Editing a minibinder against a Salinicola ASCH domain protein

The binder covers a surface of an ASCH domain-containing protein from Salinicola that runs from the target's N-terminal helix, over a serine- and glutamine-bearing loop, to strands and loops dotted with acidic residues. The 64-residue minibinder meets it with two helices and an extended N-terminal loop.

Target: MTQEQREMFTSYLTTLSERARSDVSQVAVEHFCDNEADANDCAALINDGIKRATCALMQSYRAEGSPLPTPGALTLVLDWSQAPVCIVRTTGVEVSAFDQVPETFAYLEGEGDRTYKSWREAHVLFFEREAQRLGLRFSNDTSLVMEHFEKVFP

Starting binder: MIRRRKRKNQTKREKRIWYLAAQLVLELQEILKNDDVSEEERKIIEEMIEILFDIMDFLSESDV

Predicted structure:
């Protein structure tokens, strides 16, 4: 963490009860998406309470050896320049095939015009890039990890 | 859409050490605000805070 990121995170911790702080054991520090324009747009949408969900390939978690997020997990959301924007807390995690993602999830993810059509078009392109990077095939039956979250700071 | 993040699969001991480090950071930051801290004490406390954040970063990063 940079000094600016540390300051936002400790400011958040001071707002928590002792009980809530005792449940905190790490914070993920990350920007969204794979390019500057999309990362900055996503950070702003999250900060405005419009983007309330995200999804990733299950195989991305396996390839990195990373555990799935669980309810209560914290993420410090960055813009592309690594500046801290806000903190979100995971509220739910689901696994689904890509073609089984409901229209309501596309709306909660909050990207583009929030329609299922726009969501699907953007995510096909994104997941094809991710699958290529991982040496995998992407298809309608590919498993996604769907994560719901809420902004908790500021 | 998100590229998956590096979350460490922390042991119970690592979770506890991370939490205790974070708590001490908050207490030391409060000392810096509320007391007539000497220049020498301020420097020592600021170094301690830096080390504690380095520990928290280490316990949160994937090693490989």
């Amino acid at each position: 963490m940079t000094q600016e990121q540390r300051e936002m995170f400790t400011s958040y911790l001071t707002t928590l009860s002792e009980r809530a702080r005792s449940d905190v054991s790490q914070v993920a520090v990350e920007h969204f998406c794979d390019n500057e324009a999309d990362a900055n747009d996503c950070a702003a949408l999250i900060n405005d309470g419009i983007k309330r969900a995200t999804c990733a390939l299950m195989q991305s978690y396996r390839a990195e050896g990373s555990p799935l997020p669980t309810p209560g997990a914290l993420t410090l959301v960055l813009d592309w320049s690594q500046a801290p924007v806000c903190i979100v807390r995971t509220t739910g995690v689901e696994v689904s095939a890509f073609d089984q993602v409901p229209e309501t999830f596309a709306y909660l993810e909050g990207e583009g015009d929030r329609t299922y059509k726009s969501w699907r078009e953007a995510h096909v392109l994104f997941f094809e890039r991710e699958a290529q990077r991982l040496g995998l095939r992407f298809s309608n039956d590919t498993s996604l990890v769907m994560e719901h979250f809420e902004k908790v700071f500021p | 859409m998100i590229r998956r993040r590096k979350r460490k699969n922390q042991t119970k001991r690592e979770k506890r050490i991370w939490y205790l480090a974070a708590q001490l950071v908050l207490e030391l930051q409060e000392i810096l605000k509320n007391d007539d801290v000497s220049e020498e004490e301020r420097k020592i406390i600021e170094e301690m805070i830096e080390i504690l954040f380095d520990i928290m970063d280490f316990l949160s990063e994937s090693d490989v």

Every structure and binding effect here is computed rather than measured. Each round edits the baseline, meaning the best binder so far.

Q: What happens with Gln23 to Arg in the first helix and Phe53 to Leu in the second?

A: Predicted affinity decreases sharply, and the binder cannot be placed reliably. In the baseline, Gln23 hydrogen-bonds to target Arg21, and Phe53 rests against target Met1, Arg6 and Thr10. Repulsion between arginines and loss of the ring are both plausible causes. Neither edit is kept.

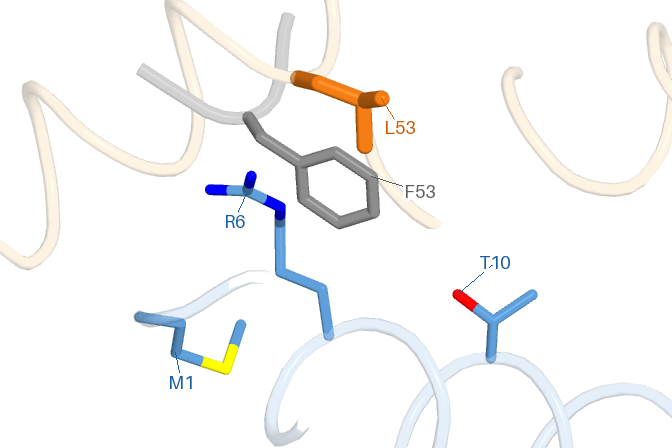
Phe53 to Leu beside target Met1, Arg6 and Thr10, with the old side chain gray, the new orange and target residues blue. These views use one predicted model apiece and draw its polar contacts as dashes; only those that persist from model to model count as bonds in the text.

Q: How about Lys6 to Arg, Tyr19 to Ala and Glu61 to Tyr?

A: Predicted affinity increases, and all three enter the baseline. Lys6 only grazes target Ser66, whereas the arginine lies against target Glu64 and hydrogen-bonds to its backbone. Ala19 keeps contact with target Ser22 but gives up Arg21, and the new tyrosine in the binder's tail brushes target Val27 and Val29. No single edit can be credited.

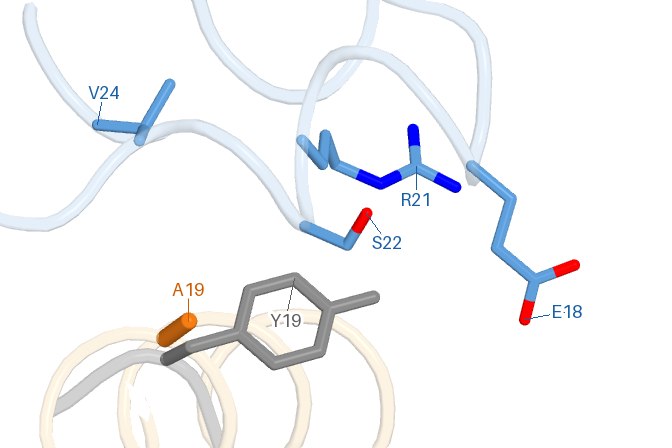
Tyr19 to Ala near target Arg21 and Ser22.

Q: What follows from Arg7 to Leu with Gln23 to Glu?

A: By the model, this design is more likely to bind, and it becomes the baseline. Leu7 trades a backbone hydrogen bond to target Ser66 for wider packing across target Gln26, Ala28 and Pro67. Glu23 turns the hydrogen bond with target Arg21 into a salt bridge. Nonpolar fit and charge pairing may both contribute.

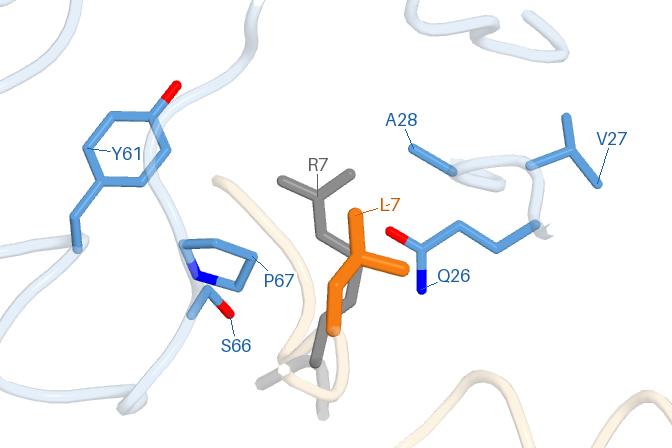
Arg7 to Leu among target Gln26, Ala28 and Pro67.

Q: What do the helix edits Trp18 to Met, Glu50 to Ser and Phe53 to Tyr do?

A: They bring a large decrease in predicted affinity and are dropped. Trp18 spans target Phe9, Val24, Ser25 and Gln26, while the slimmer methionine reaches only Ser25. Uncharged Ser50 loses the salt bridge to target Arg6. Tyr53 gains hydrogen bonds to target Thr10 and the Arg6 backbone, but its own effect cannot be separated.

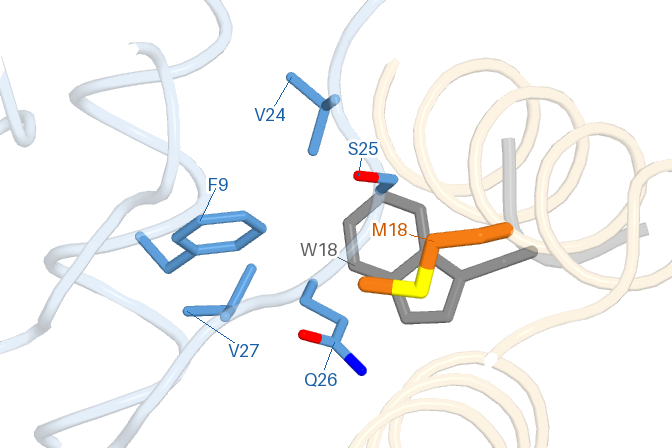
Trp18 to Met beside target Phe9, Val24, Ser25 and Gln26.

Q: And Trp18 to Phe alone?

A: Predicted affinity increases, so Phe18 is carried forward. It covers the same target residues as tryptophan, though it loses the hydrogen bond to the backbone of target Ser25. Aromatic packing therefore seems to matter more here than that bond.

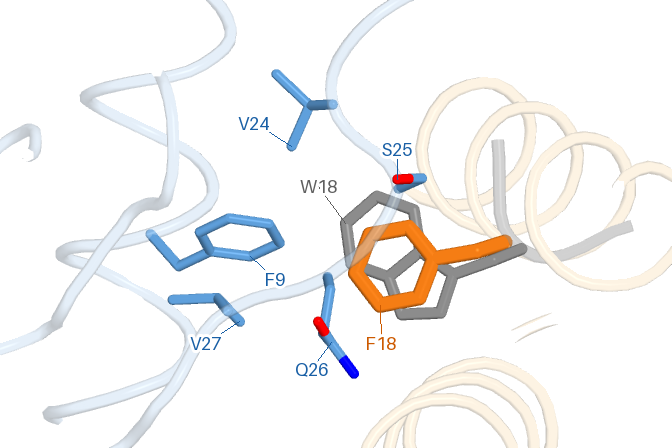
Trp18 to Phe beside target Phe9, Val24, Ser25 and Gln26.

Q: How do Glu50 to Asp and Ser60 to Gln fare in the second helix?

A: The model finds binding more likely, and both join the baseline. Asp50 is shorter but preserves the salt bridge to target Arg6. Ser60 hydrogen-bonds to target Gln26 through its backbone; the longer Gln60 lies against that residue and bonds to the backbone of target Val27. Binder Gln29 also gains a hydrogen bond to target Thr10. Either edit could be responsible.

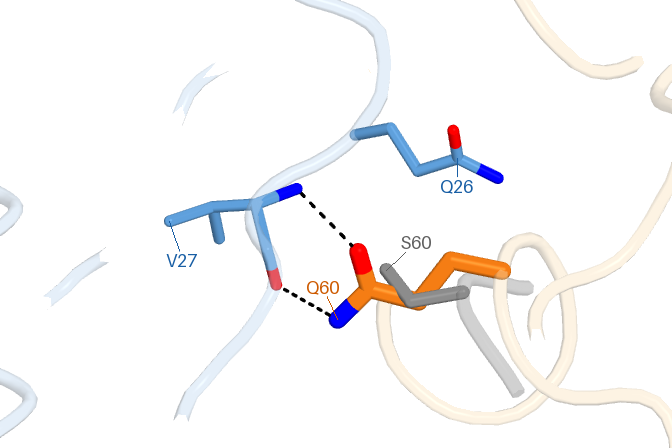
Ser60 to Gln with target Gln26 and Val27.

Q: What about binder Arg6 to Ala with Phe53 to Asn?

A: Predicted affinity decreases greatly, with no dependable bound arrangement, so the baseline stands. Alanine lacks the side chain that reaches target Glu64, and small, polar asparagine probably cannot replace the ring against target Met1 and Arg6.

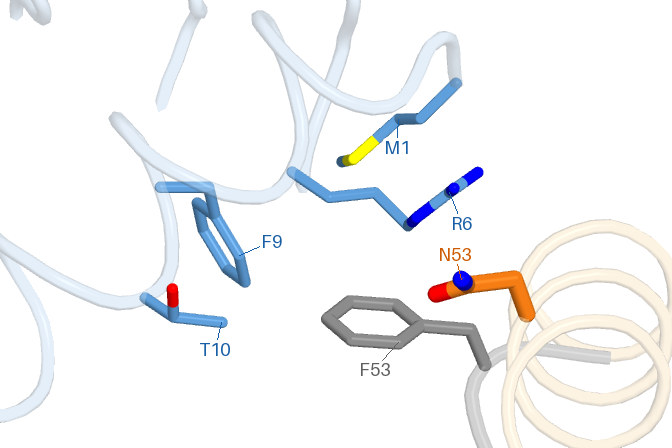
Phe53 to Asn near target Met1, Arg6, Phe9 and Thr10.

Q: What does Leu20 to Asp do in the first helix?

A: Predicted affinity is about unchanged, and the edit is not kept. Neither residue makes lasting contact with the target, which probably explains why the added charge is tolerated.

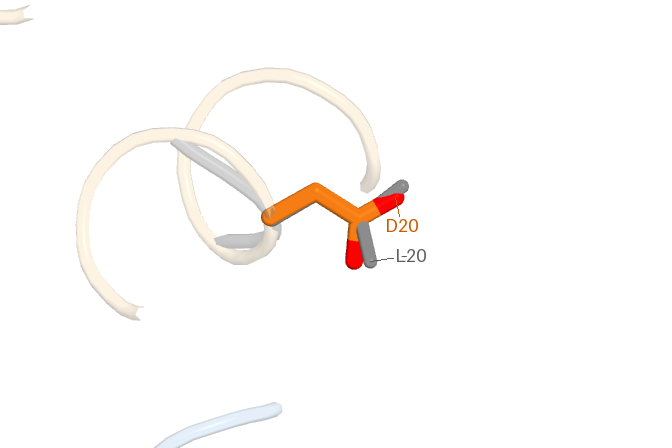
Leu20 to Asp, with no target residue close enough to draw.

Q: What comes of Arg3 to Phe, Glu23 to Lys and Met56 to Phe?

A: The design is less likely to bind, by the model, and is set aside. Arg3 only skims target Glu30 and His31, whereas Phe3 settles against target Cys33, Asp34 and Glu130. Position 56 grazes target Phe9 either way. Lys23 pairs with target Glu18 in place of Arg21. Reversing the charge beside that arginine is a reasonable but unproven suspect.

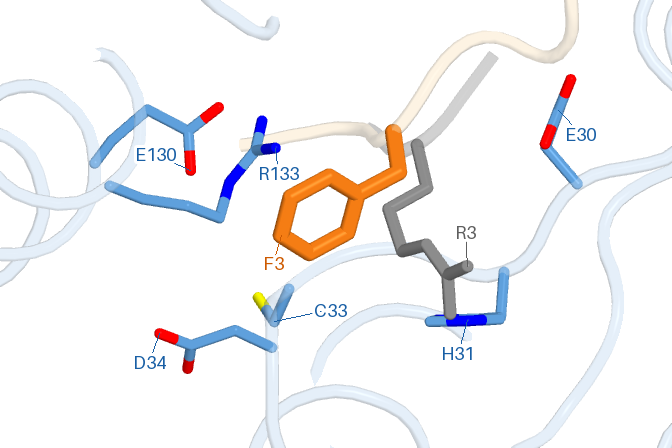
Arg3 to Phe near target Cys33, Asp34 and Glu130.

Q: How about Arg5 to Ala and Tyr61 to His, near opposite ends of the binder?

A: Predicted affinity holds roughly level, and the baseline stays. Ala5 replaces a faint contact with target Glu30 with a backbone hydrogen bond to it. His61 gives up tyrosine's light touch on target Val27, Ala28 and Val29. Neither old side chain appears essential.

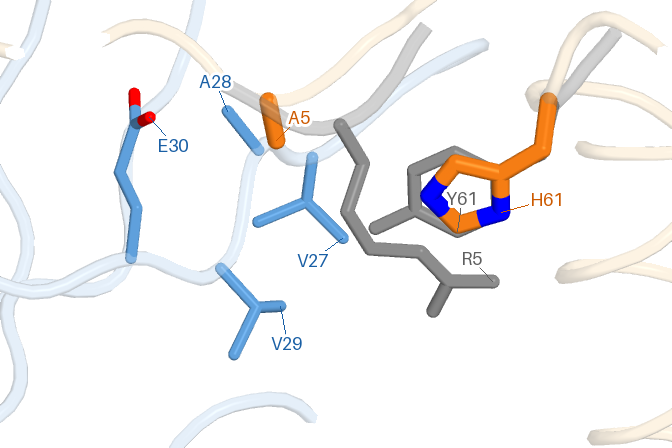
Arg5 to Ala and Tyr61 to His along target Val27 through Glu30.

Q: What happens with Met1 to Gly and Asn9 to Glu in the binder's N-terminal loop?

A: The model finds binding about as likely, and neither is adopted. Gly1 keeps the backbone hydrogen bond to target Thr54 but loses contact with target Cys33 and Phe126. Glu9 only brushes target Pro67, against which Asn9 packs. These losses do not explain the level result.

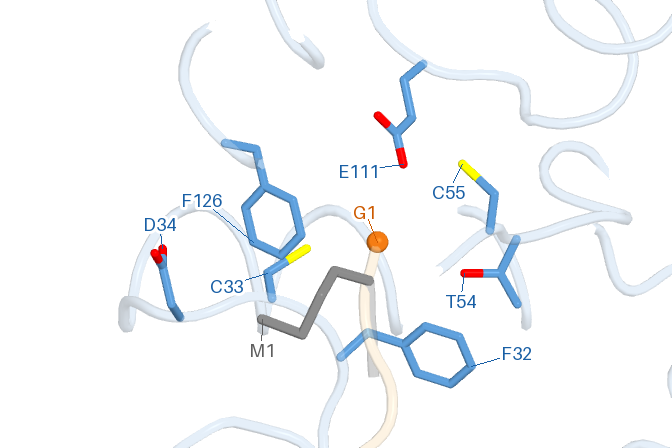
Met1 to Gly near target Cys33, Thr54 and Phe126.

Q: What follows from binder Arg6 to Asn, Asp50 to Trp and Gln60 to His?

A: A steep decrease in predicted affinity leaves the baseline in place, and the modelled complex is too uncertain to read. The old residues engage target Glu64, Arg6 and Gln26, respectively. Bulky, neutral tryptophan cannot form Asp50's salt bridge, though any of the edits may contribute.

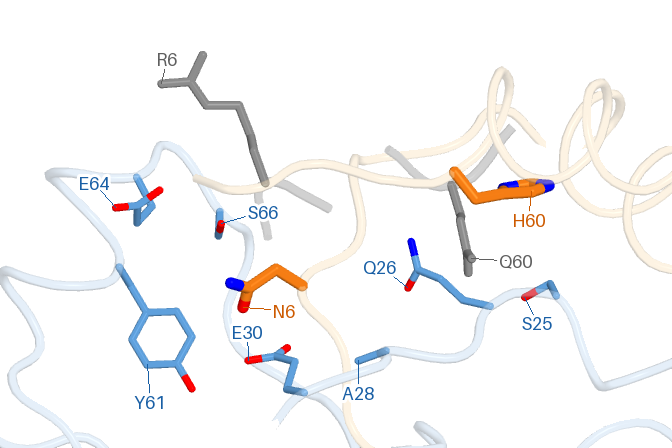
Gln60 to His and Arg6 to Asn, laid onto the earlier design's pose, near target Gln26 and Glu64.

Q: How do Ile2 to Glu and Leu26 to Thr fare?

A: By the model, binding is far less likely, and both are discarded. Ile2 leans on target Phe32, while Glu2 merely grazes Cys33. Leu26 sits against target Thr10, Leu13 and Arg21, while the smaller threonine meets Leu13 and Thr14. Lost hydrophobic packing at either site could account for this.

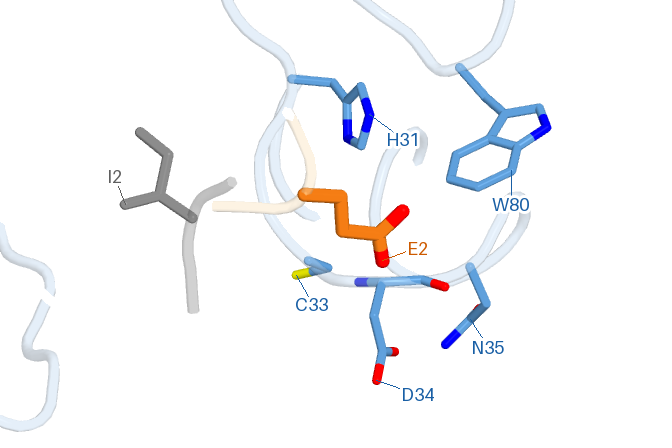
Ile2 to Glu, with the old binder laid onto the new pose, near target His31, Cys33 and Asp34.

Q: And Phe53 to Gln alone?

A: Predicted affinity decreases sharply, no trustworthy placement emerges, and Phe53 stays. This round isolates the position. A flexible polar amide seems a poor substitute for a flat ring against target Met1 and Arg6, consistent with the earlier rounds that replace this residue.

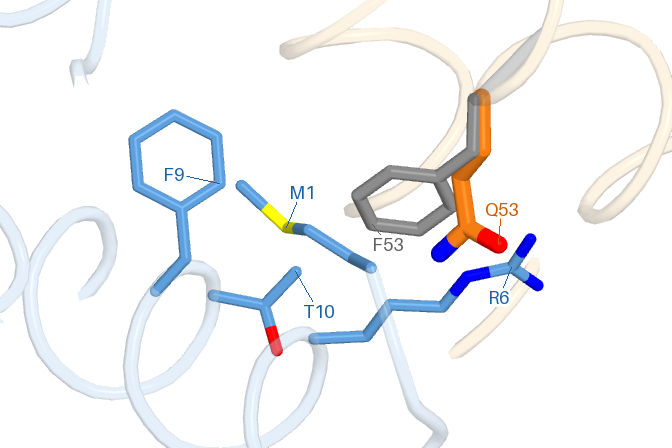
Phe53 to Gln, laid onto the earlier design's pose, near target Met1, Arg6 and Thr10.

Q: What about Arg5 to Asn with Gln29 to Arg?

A: There is little change in predicted affinity, so the baseline remains. Asn5 exchanges a light contact with target Glu30 for a backbone hydrogen bond to target Ser66. Arg29 still rests on target Thr10 but swaps its hydrogen bond there for a salt bridge to target Glu7. These trades may cancel.

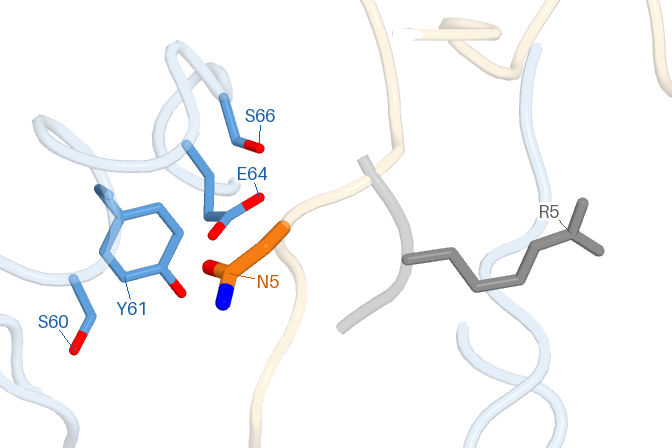
Arg5 to Asn, with the old binder laid onto the new pose, near target Glu64 and Ser66.

Q: What do Arg5 to Gln and Leu7 to Phe do?

A: Predicted affinity stays about the same, and neither is kept. Gln5 packs against target Glu30 and hydrogen-bonds to the Val29 backbone. Phe7 extends leucine's contact with target Gln26 to Ala28 and Pro67. Meanwhile, binder Lys8 and Gln10 lose contacts with target Gln26, and Phe18 leaves target Phe9, perhaps offsetting the gains.

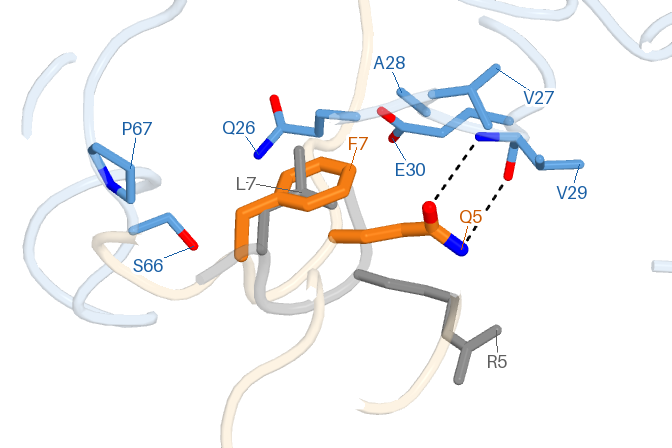
Leu7 to Phe and Arg5 to Gln near target Gln26, Ala28, Glu30 and Pro67.

The best design is the baseline set in round six, which the model finds far more likely to bind than the start. It carries Lys6 to Arg, Arg7 to Leu, Trp18 to Phe, Tyr19 to Ala, Gln23 to Glu, Glu50 to Asp, Ser60 to Gln and Glu61 to Tyr.

Final binder: MIRRRRLKNQTKREKRIFALAAELVLELQEILKNDDVSEEERKIIEEMIDILFDIMDFLQYSDV

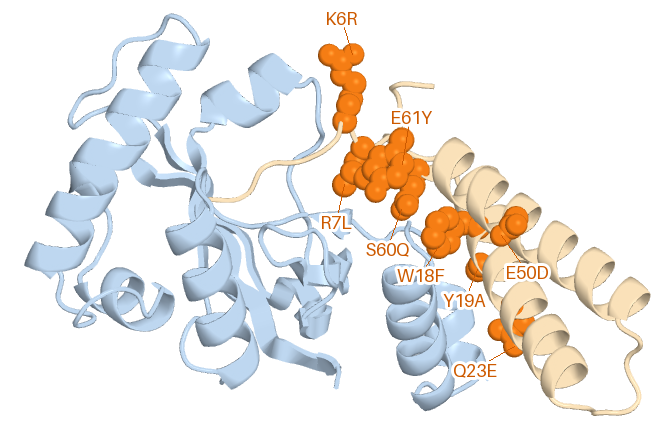
The final complex, target pale blue and binder pale orange, with side chains that differ from the start as orange spheres.

The predictions most clearly favor phenylalanine at binder position 18, against target Phe9 and the Val24 to Gln26 loop, and at 53, against target Met1 and Arg6. On the weaker evidence of combined edits, they favor acids at 23 and 50 facing target Arg21 and Arg6, hydrophobic side chains at 2, 7 and 26, and arginine at 6 and glutamine at 60 reaching the target's backbone. Binder positions 5 and 20 appear tolerant. The predictions argue against replacing Phe53, placing a positive charge at 23, removing the acid at 50, or making both 2 and 26 polar.